The target was the flagellar protein FliT from Fodinibius.

Target sequence: MESLVYHLREMIKINTEMLVKLHKDDISVEYLREAFDNRGMHVQKVNEIVPTMDKEALSDEESASLKKLFDKFNRQGEKIQKTLDEVTQQSQDKLTDAVQRRKAEDGYRVLK

Starting minibinder: NSDELSSSEEVEENLSRVSQLKRRQEIFQLQVELIEYRRKYTSGEGDDEEILEKIAELEARLREVKESQ

Predicted structure:
Amino acid sequence: MESLVYHLREMIKINTEMLVKLHKDDISVEYLREAFDNRGMHVQKVNEIVPTMDKEALSDEESASLKKLFDKFNRQGEKIQKTLDEVTQQSQDKLTDAVQRRKAEDGYRVLK
Amino acid sequence: NSDELSSSEEVEENLSRVSQLKRRQEIFQLQVELIEYRRKYTSGEGDDEEILEKIAELEARLREVKESQ
């Protein structure tokens, strides 16, 4: 129980920081990679803990606390995913422009 | 009876949330890698054809992960 709550809280902290940085402007790919690697370590621990828990032994207070943490993490994950989809689409648009620019440049060179 | 069904449903709900965490993590990592390689192409860093091939691989993998459950 304490270990699960610790990992969930760490995951929420990492998500909270990402939401701030993604919301502000374009973010470092290296920061995002590090944030996801760190979060991924905690997710792995949660995946190891939850199947082994005696969920019927949880108090009402413990169950409510876990639900709150999972709900918060899930809501943050949805916001992060939506924002990242937008940033990913922007990178695709920039790639499309670059590909078309190079085709135009190659076309002019051939015509000369 | 209902207590047993409630406990079973709660366990499956928690496992589903955990599985969704893993799937979202994989999707995010693929998207970050896509952004990285698309930037490499636009900045001219490296072999264009190799970079475009990698981008296509990542797009295909991302599509796979989003469709799987």
């Amino acid at each position: 129980m304490e270990s699960l709550v610790y990992h969930l809280r760490e995951m929420i902290k990492i998500n909270t920081e990402m939401l701030v940085k993604l919301h502000k402007d374009d973010i470092s790919v290296e920061y995002l990679r590090e944030a996801f690697d760190n979060r991924g370590m905690h997710v792995q621990k949660v995946n190891e803990i939850v199947p082994t828990m005696d969920k019927e032994a949880l108090s009402d207070e413990e169950s409510a606390s876990l639900k709150k943490l999972f709900d918060k993490f899930n809501r943050q994950g949805e916001k992060i995913q939506k924002t990242l989809d937008e940033v990913t689409q922007q990178s695709q648009d920039k790639l499309t422009d670059a590909v078309q620019r190079r085709k135009a440049e190659d076309g002019y060179r051939v015509l000369k | 009876n209902s207590d047993e069904l409630s406990s079973s449903e709660e366990v499956e709900e928690n496992l589903s949330r955990v599985s969704q965490l893993k799937r979202r993590q994989e999707i995010f990592q693929l998207q970050v890698e896509l952004i990285e390689y698309r930037r490499k192409y636009t900045s001219g860093e490296g072999d264009d054809e190799e970079i475009l091939e990698k981008i296509a691989e990542l797009e295909a993998r991302l599509r796979e992960v989003k469709e799987s459950q």

All structures and binding effects described here come from computation, and none was measured.

Trial 1 made the mutation Leu21Ile in the starting binder, the initial template. Per the model, it probably left recognition of the target intact. Both isomers, in the binder's first helix, rested against target Phe73, suggesting that this hydrophobic contact was indifferent to where the side chain branched. The template was unchanged.

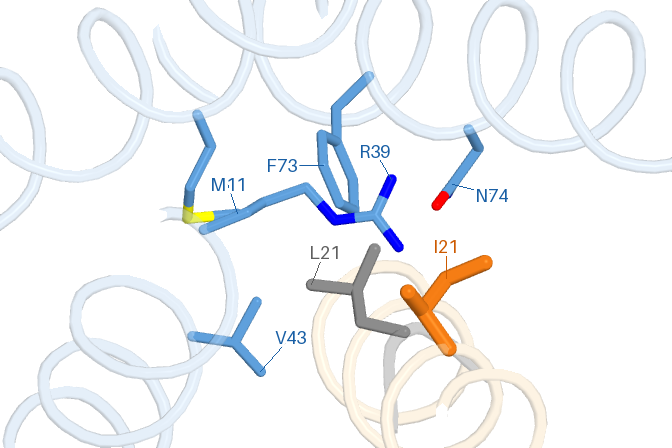
Leu21Ile near target Val43 and Phe73, with the old side chain gray, the new one orange and target residues blue. Only one of the repeated predictions is pictured each time, with dashes for its possible hydrogen bonds; the text goes by what most predictions agree on, which may be fewer bonds.

Trial 2 combined Gln25Phe+Arg39Tyr+Glu59Met. With these in place, the target was predicted to be engaged far worse than by the template. Gln25 had only grazed target Phe36, Arg39 and Gly40, whereas Phe25 leaned on Phe36, which binder Val32 no longer touched. Tyr39 found no lasting partner, and Met59, in the second helix, merely brushed target Gln92. These small shifts did not explain so large a drop, and the set was discarded.

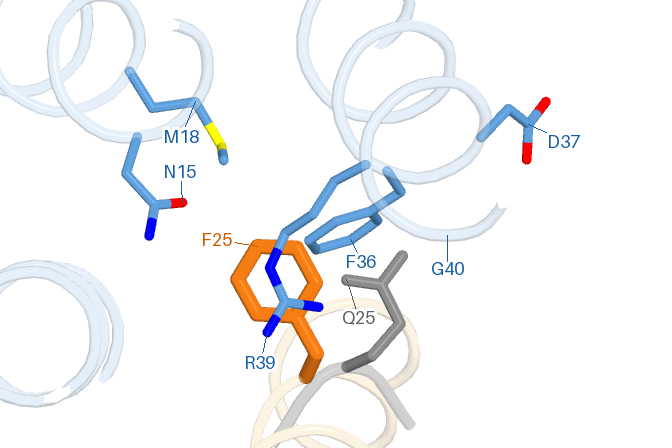
Gln25Phe beside target Phe36, Arg39 and Gly40.

After Leu15Met+Arg38Lys+Gly44Asp in trial 3, the binder was expected to bind more loosely. Met15 kept leucine's contact with target Val50, and Asp44, in the loop between the helices, gained a salt bridge to target Arg102. Arg38 had hydrogen-bonded to target Ser91 and the Thr88 backbone, but Lys38 bonded to Gln92 instead. Lysine cannot span as many acceptors as arginine, though its share of the loss was not isolated. The set was dropped.

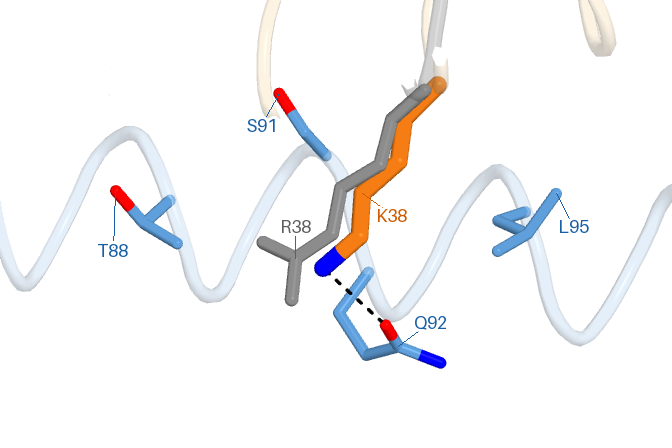
Arg38Lys among target Thr88, Ser91, Gln92 and Leu95.

Trial 4 introduced Ser7Asn+Gln25Asn+Ile35His, which, per the model, probably impaired recognition severely. Asn7 gained hydrogen bonds to target Asp60 and Ser63, and Asn25 to target Arg39. Ile35 had lain against target Thr88, while His35 lay against Val87. Binder Glu36 lost its salt bridge to target Arg33, and binder Arg38 traded its bond to Ser91 for one to Gln92. A polar ring may have suited position 35 poorly, but it was not tested alone. The template stayed.

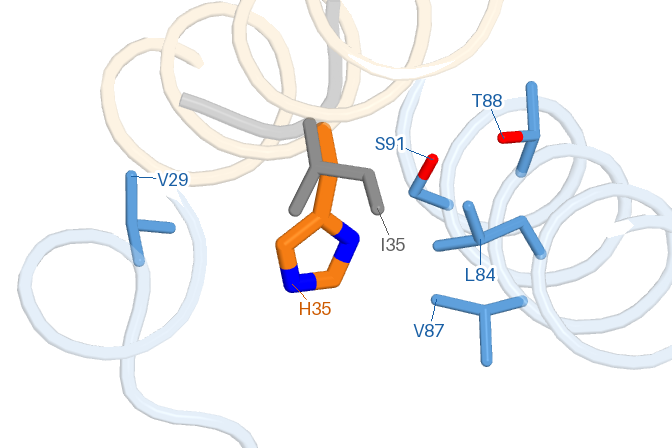
Ile35His near target Leu84, Val87 and Thr88.

With Phe28Met in place in trial 5, the target was predicted to be engaged far better than by the template. Phe28, in the first helix, had sat against a hydrophobic patch of target Phe36, Ile80 and Leu84. Methionine kept these partners and added Gln81, while binder Val32 reached target Arg33 and binder Ile35 reached Val87. The flexible thioether chain plausibly fitted the patch more closely and let its neighbors settle. This design became the template.

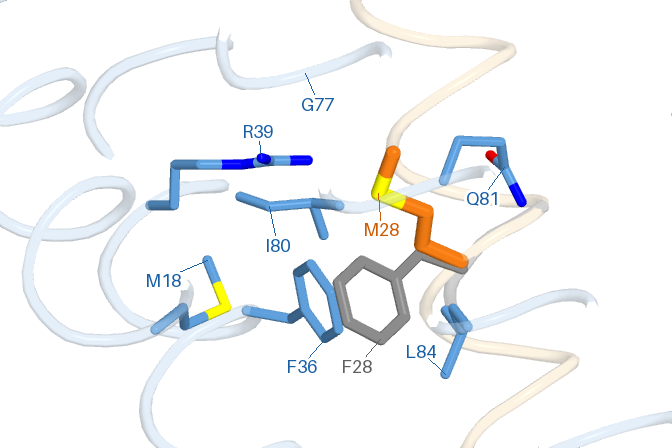
Phe28Met against target Phe36, Ile80, Gln81 and Leu84.

After Ser7Pro+Glu12Arg+Gln25Asn in trial 6, the binder was expected to bind tighter. Ser7 had hardly reached target Ser63, whereas Pro7 rested on Lys67, and binder Val11 gained target Leu66 and Lys67. Arg12 stayed against target Lys55 and added a salt bridge to Glu56. Asn25 preserved the hydrogen bonds to target Arg39 and the Phe36 backbone that Gln25 made in this template, but gave up Gly40. Proline suits the start of a helix and the new charge pairing was plausibly helpful, yet credit belonged to the set, which was carried forward as the new template.

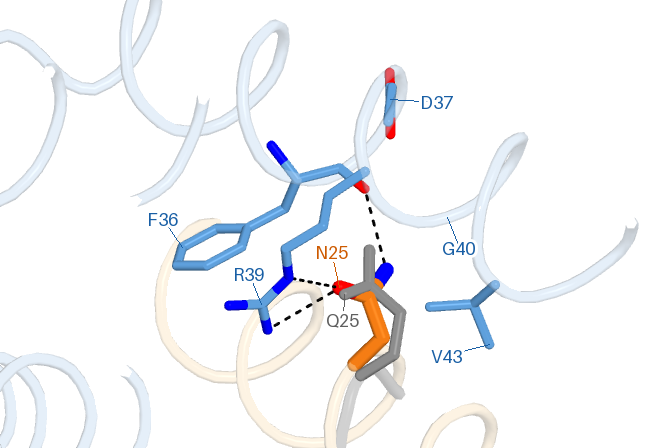
Gln25Asn beside target Phe36, Arg39 and Gly40.

Trial 7 made Asp3Glu+Glu10Ser+Ser16Asp, and per the model recognition probably remained intact. Position 3 stayed off the interface. Ser10 gave up glutamate's salt bridge to target Lys67 but also escaped the like charge of target Asp71. Asp16 formed a salt bridge to target Lys55, where serine had no partner. With no net benefit predicted, the template stood.

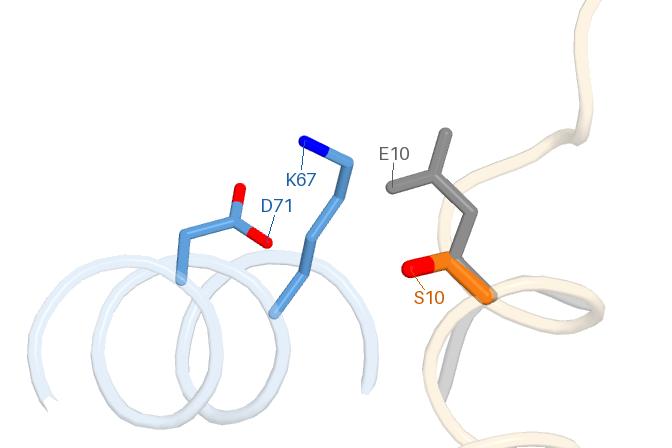
Glu10Ser near target Lys67 and Asp71.

With Gln29Ala in place in trial 8, the modelled binder engaged the target about as well as the template did. Gln29 had hydrogen-bonded to target Asp37, while alanine only skimmed Phe36. That bond appeared dispensable, perhaps because water could replace it or because binder Glu33 now paired with target Arg33. The mutation was not kept.

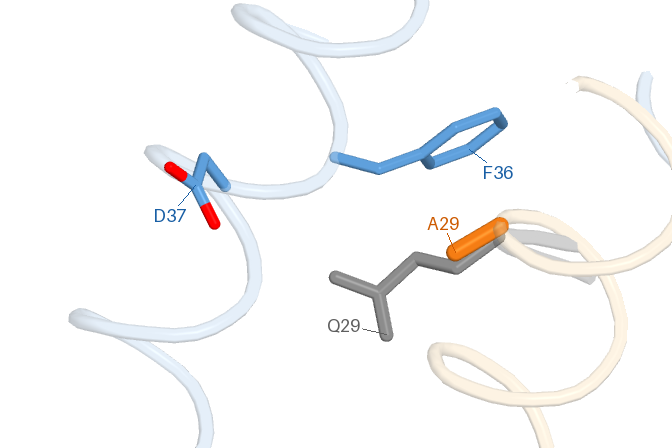
Gln29Ala beside target Phe36 and Asp37.

After Glu10Ser+Ser19Asp+Gln29Lys in trial 9, the binder was expected to bind as before. Ser10 again shed both an attraction and a repulsion, and Asp19 retained serine's backbone hydrogen bond to target Asn47. Lys29 lay along target Phe36 and turned the bond with Asp37 into a salt bridge. Exposed ion pairs often gain little over hydration, which may have applied here. The template was retained.

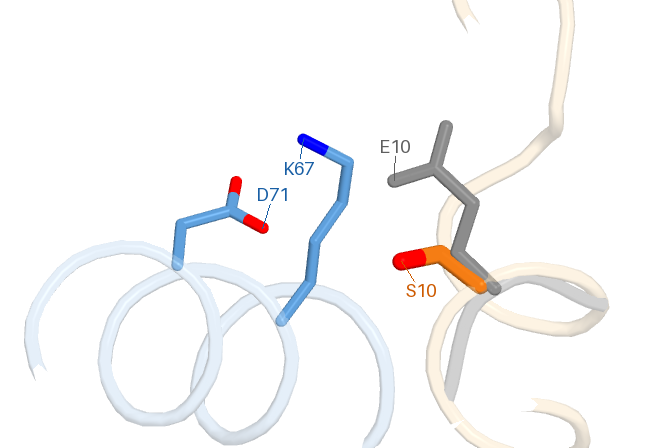
Glu10Ser with target Lys67 and Asp71.

Trial 10 tested Leu21Phe, which, per the model, probably preserved recognition. Leu21 touched target Val43 and Phe73 in this template, and the ring extended that contact to Phe70. The site evidently had room for an aromatic group without rewarding it, and leucine stayed.

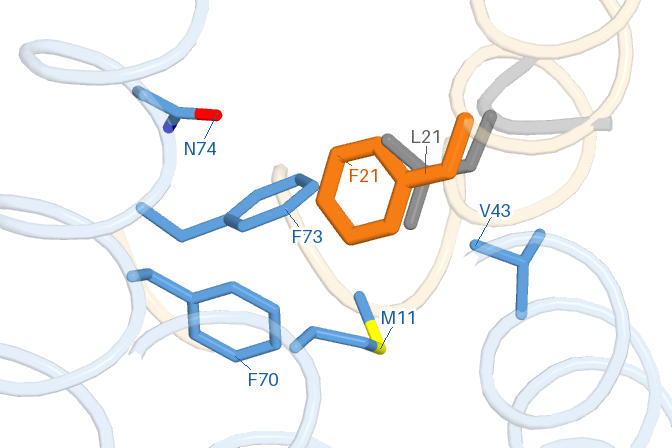
Leu21Phe among target Val43, Phe70 and Phe73.

With Ser8Leu+Asn25Trp+Gln29Asn in place in trial 11, predicted engagement was worse than the template's. Leu8 settled on target Leu58 and Ser63, where serine had made little contact. Trp25 covered target Phe36 and Gly40 and kept the bond to the Phe36 backbone, but lost the one to Arg39. The shorter Asn29 touched Phe36 and no longer bonded to Asp37. As position 29 had already spared that bond, bulk at 25 was a plausible, unproven culprit. The set was rejected.

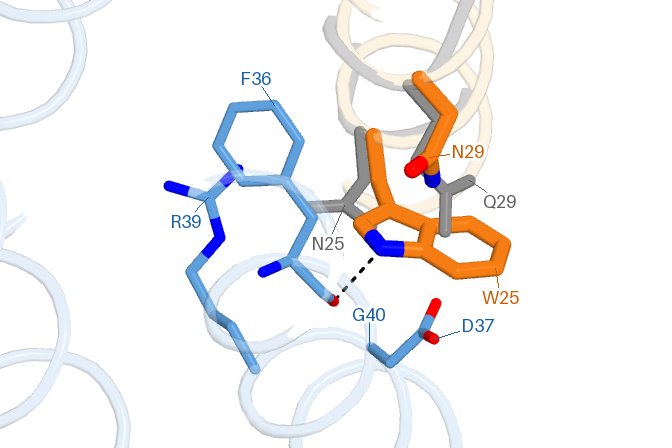
Asn25Trp+Gln29Asn facing target Phe36, Asp37, Arg39 and Gly40.

After Arg12Leu+Met28Tyr+Arg38Tyr in trial 12, the binder was expected to bind much as before. Leu12 stayed on target Lys55 without the salt bridge to Glu56. Tyr28 kept methionine's partners, including Gln81, and added target Arg39 and a hydrogen bond to the Gly77 backbone. Tyr38 still lay on target Ser91, Gln92 and Leu95 but lost arginine's hydrogen bonds. Gains and losses may have cancelled; at least in this company, a ring at 28 was acceptable and Arg38 was replaceable. The template did not change.

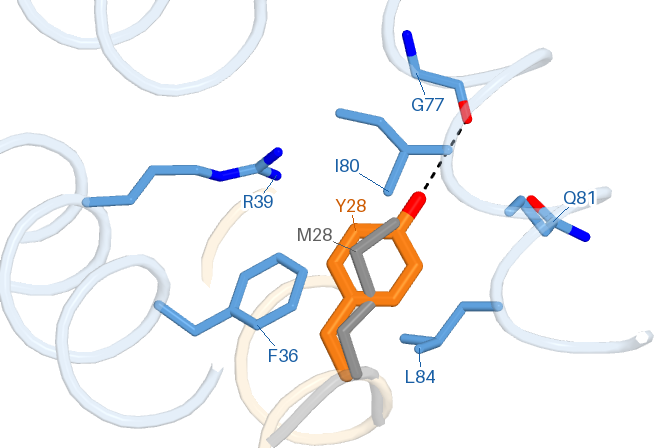
Met28Tyr among target Phe36, Arg39, Gly77, Ile80, Gln81 and Leu84.

Trial 13 made Ser8Glu, and per the model recognition was probably unaffected. Serine had just brushed target Ser63, while glutamate came near the like-charged Asp60. Solvent presumably screened the repulsion at this edge of the interface. Ser8 was retained.

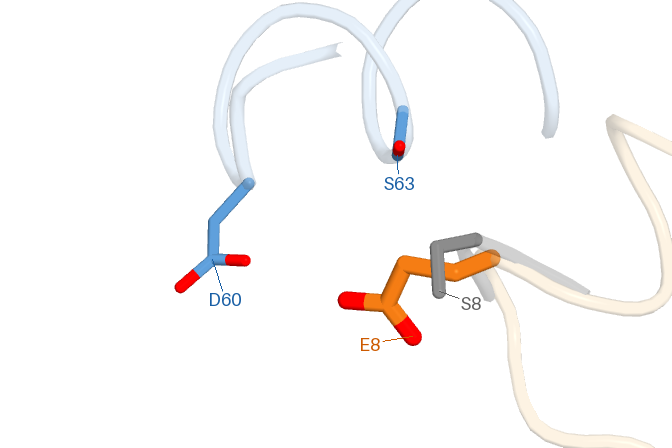
Ser8Glu near target Asp60 and Ser63.

With Leu15Val+Leu21Val+Tyr41Arg in place in trial 14, the target was predicted to be engaged less well than by the template. Val15 kept target Val50 and Phe70 but fell short of Met53 and Lys55, while Val21 kept leucine's partners. Tyr41 had spread across target Leu95, Ala98, Val99 and Arg102. Arg41 retained Leu95 and the backbone hydrogen bond to Arg102, but put its own positive charge beside that arginine. Lost packing and repulsion could both have contributed, and the set was abandoned.

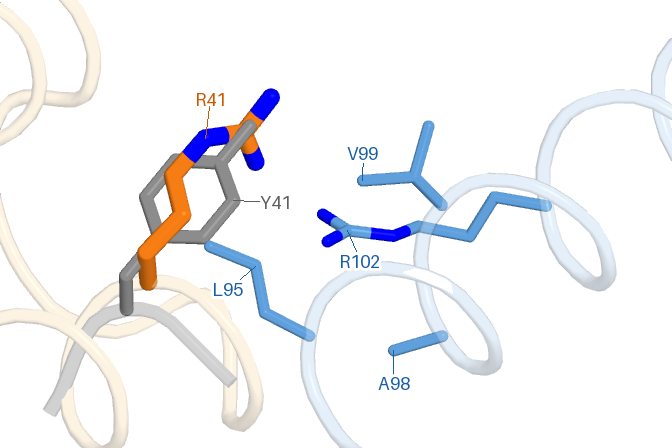
Tyr41Arg beside target Leu95, Ala98, Val99 and Arg102.

After Val32Ala+Ser43Ala+Ile55Leu in trial 15, the binder was expected to hold on about as firmly. Ala32 lost target Arg33 but still met Leu32 and Phe36, so a methyl group apparently sufficed. Ala43 gave up only a glancing contact with target Arg102, and Leu55, in the second helix, met target Leu95 as isoleucine had. None was adopted.

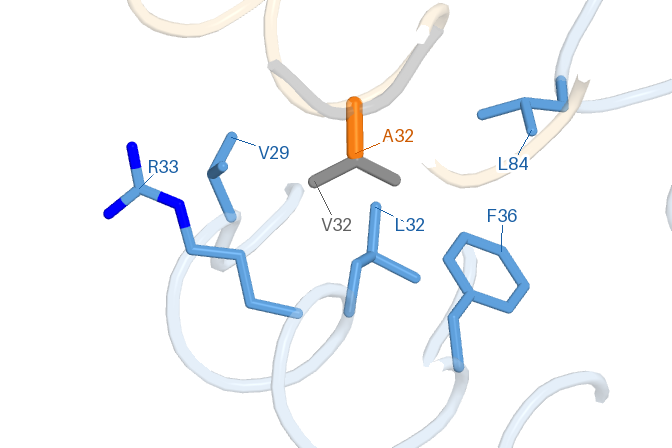
Val32Ala near target Leu32, Arg33 and Phe36.

Trial 16 combined Pro7Asn+Leu21Trp+Ile35Met, which, per the model, probably left recognition intact. Asn7 kept target Lys67 and added Ser63. Trp21 reached beyond Val43 and Phe73 to target Leu8, Met11, Val46 and Phe70, while Met35 kept Val87 but lost Thr88. Binder Gln31 also lost its bond to Thr88, and binder Glu33 replaced Glu36 as the salt-bridge partner of target Arg33. Broader hydrophobic contact at 21 again came with no predicted advantage, so the template stayed.

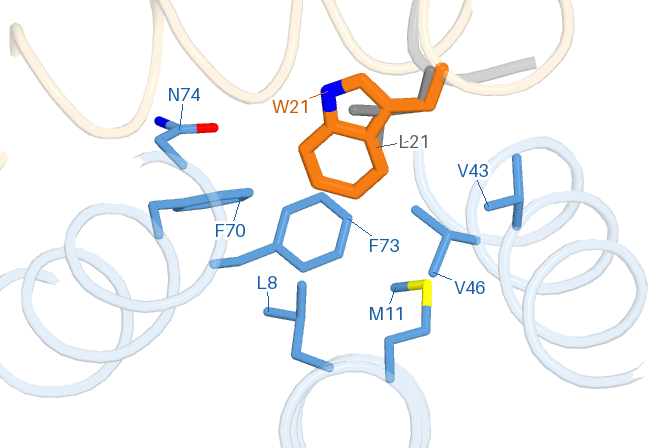
Leu21Trp among target Leu8, Met11, Val43, Val46, Phe70 and Phe73.

With Ser19Asp alone in trial 17, the modelled binder engaged the target as well as the template did. The hydrogen bond to target Asn47 involved the binder's backbone, which probably explained why it survived a new side chain. Serine was kept.

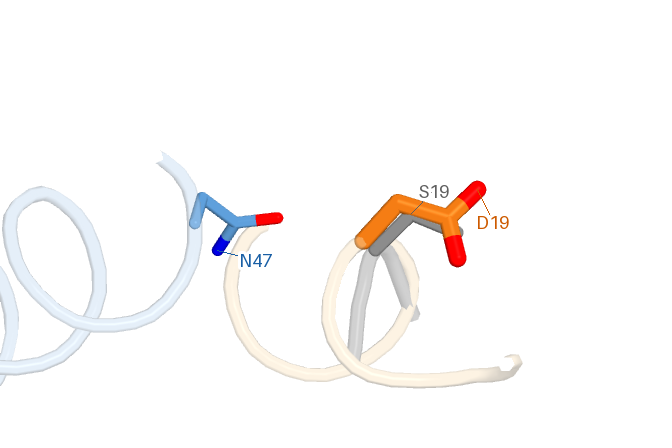
Ser19Asp beside target Asn47.

After Glu10Ser alone in trial 18, the binder was expected to bind as before. Serine still touched target Lys67, and losing the salt bridge there was plausibly offset by relief from the charge of target Asp71. Glu10 remained in the template.

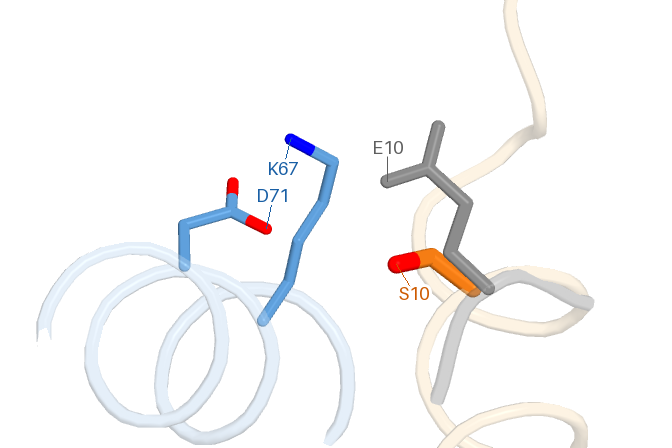
Glu10Ser next to target Lys67 and Asp71.

Trial 19 made Arg12Lys, and per the model recognition probably held steady. Lysine reproduced arginine's contact with target Lys55 and its salt bridge to Glu56, so either long cation seemed to serve. It was not adopted.

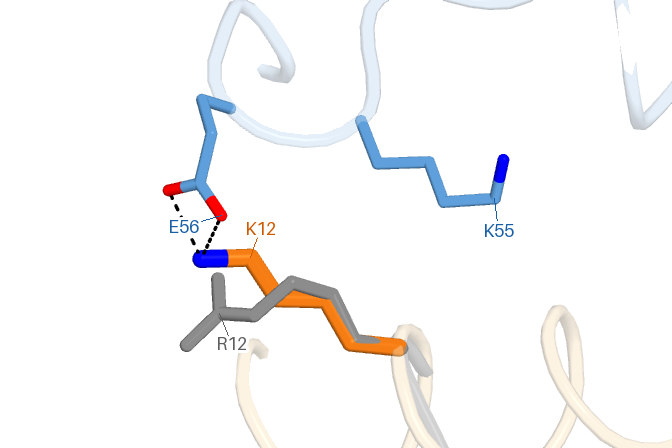
Arg12Lys beside target Lys55 and Glu56.

The best design overall was the template from trial 6, carrying Ser7Pro+Glu12Arg+Gln25Asn+Phe28Met. It was predicted to bind far better than the starting design, with a confidently modelled interface.

Final sequence: NSDELSPSEEVRENLSRVSQLKRRNEIMQLQVELIEYRRKYTSGEGDDEEILEKIAELEARLREVKESQ

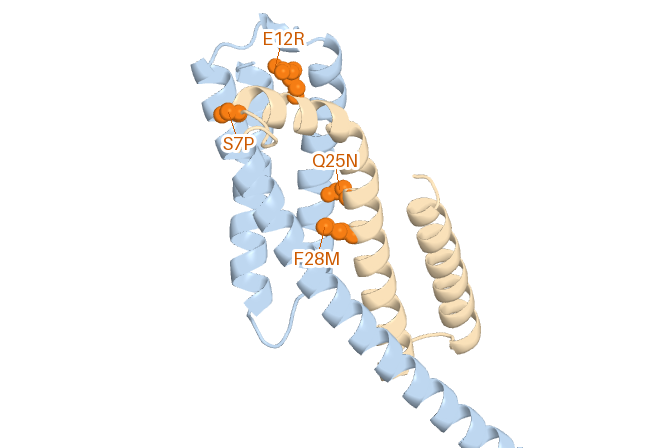
The final complex, with the target pale blue, the binder pale orange and side chains that differ from the start as orange spheres.

The predictions favored a long binder helix laying hydrophobic side chains along FliT. The clearest preference was at binder position 28, for methionine over phenylalanine against target Phe36, Ile80, Gln81 and Leu84; tyrosine was tolerated in combination. The rest of the hydrophobic face consisted of binder Val11, Leu15 and Val18 on the target surface around Val50, Leu66 and Phe70, a nonpolar residue of varied size at 21, a small one at 32, isoleucine or methionine at 35 by target Val87, and Tyr41 across target Leu95 to Arg102.

Among polar positions, the favored design had Asn25 bonding to target Arg39 and the Phe36 backbone, Gln31 to target Gln81, Asp85 and Thr88, Arg38 to target Thr88, Ser91 and Gln92, and arginine at 12, or equally lysine, facing target Glu56. Binder positions 8, 10, 19 and 29 accepted changes with little predicted effect. The choices to avoid, each seen only within a set predicted to weaken binding, were an aromatic ring at 25, histidine at 35, lysine at 38, valine at 15 and a positive charge at 41 beside target Arg102.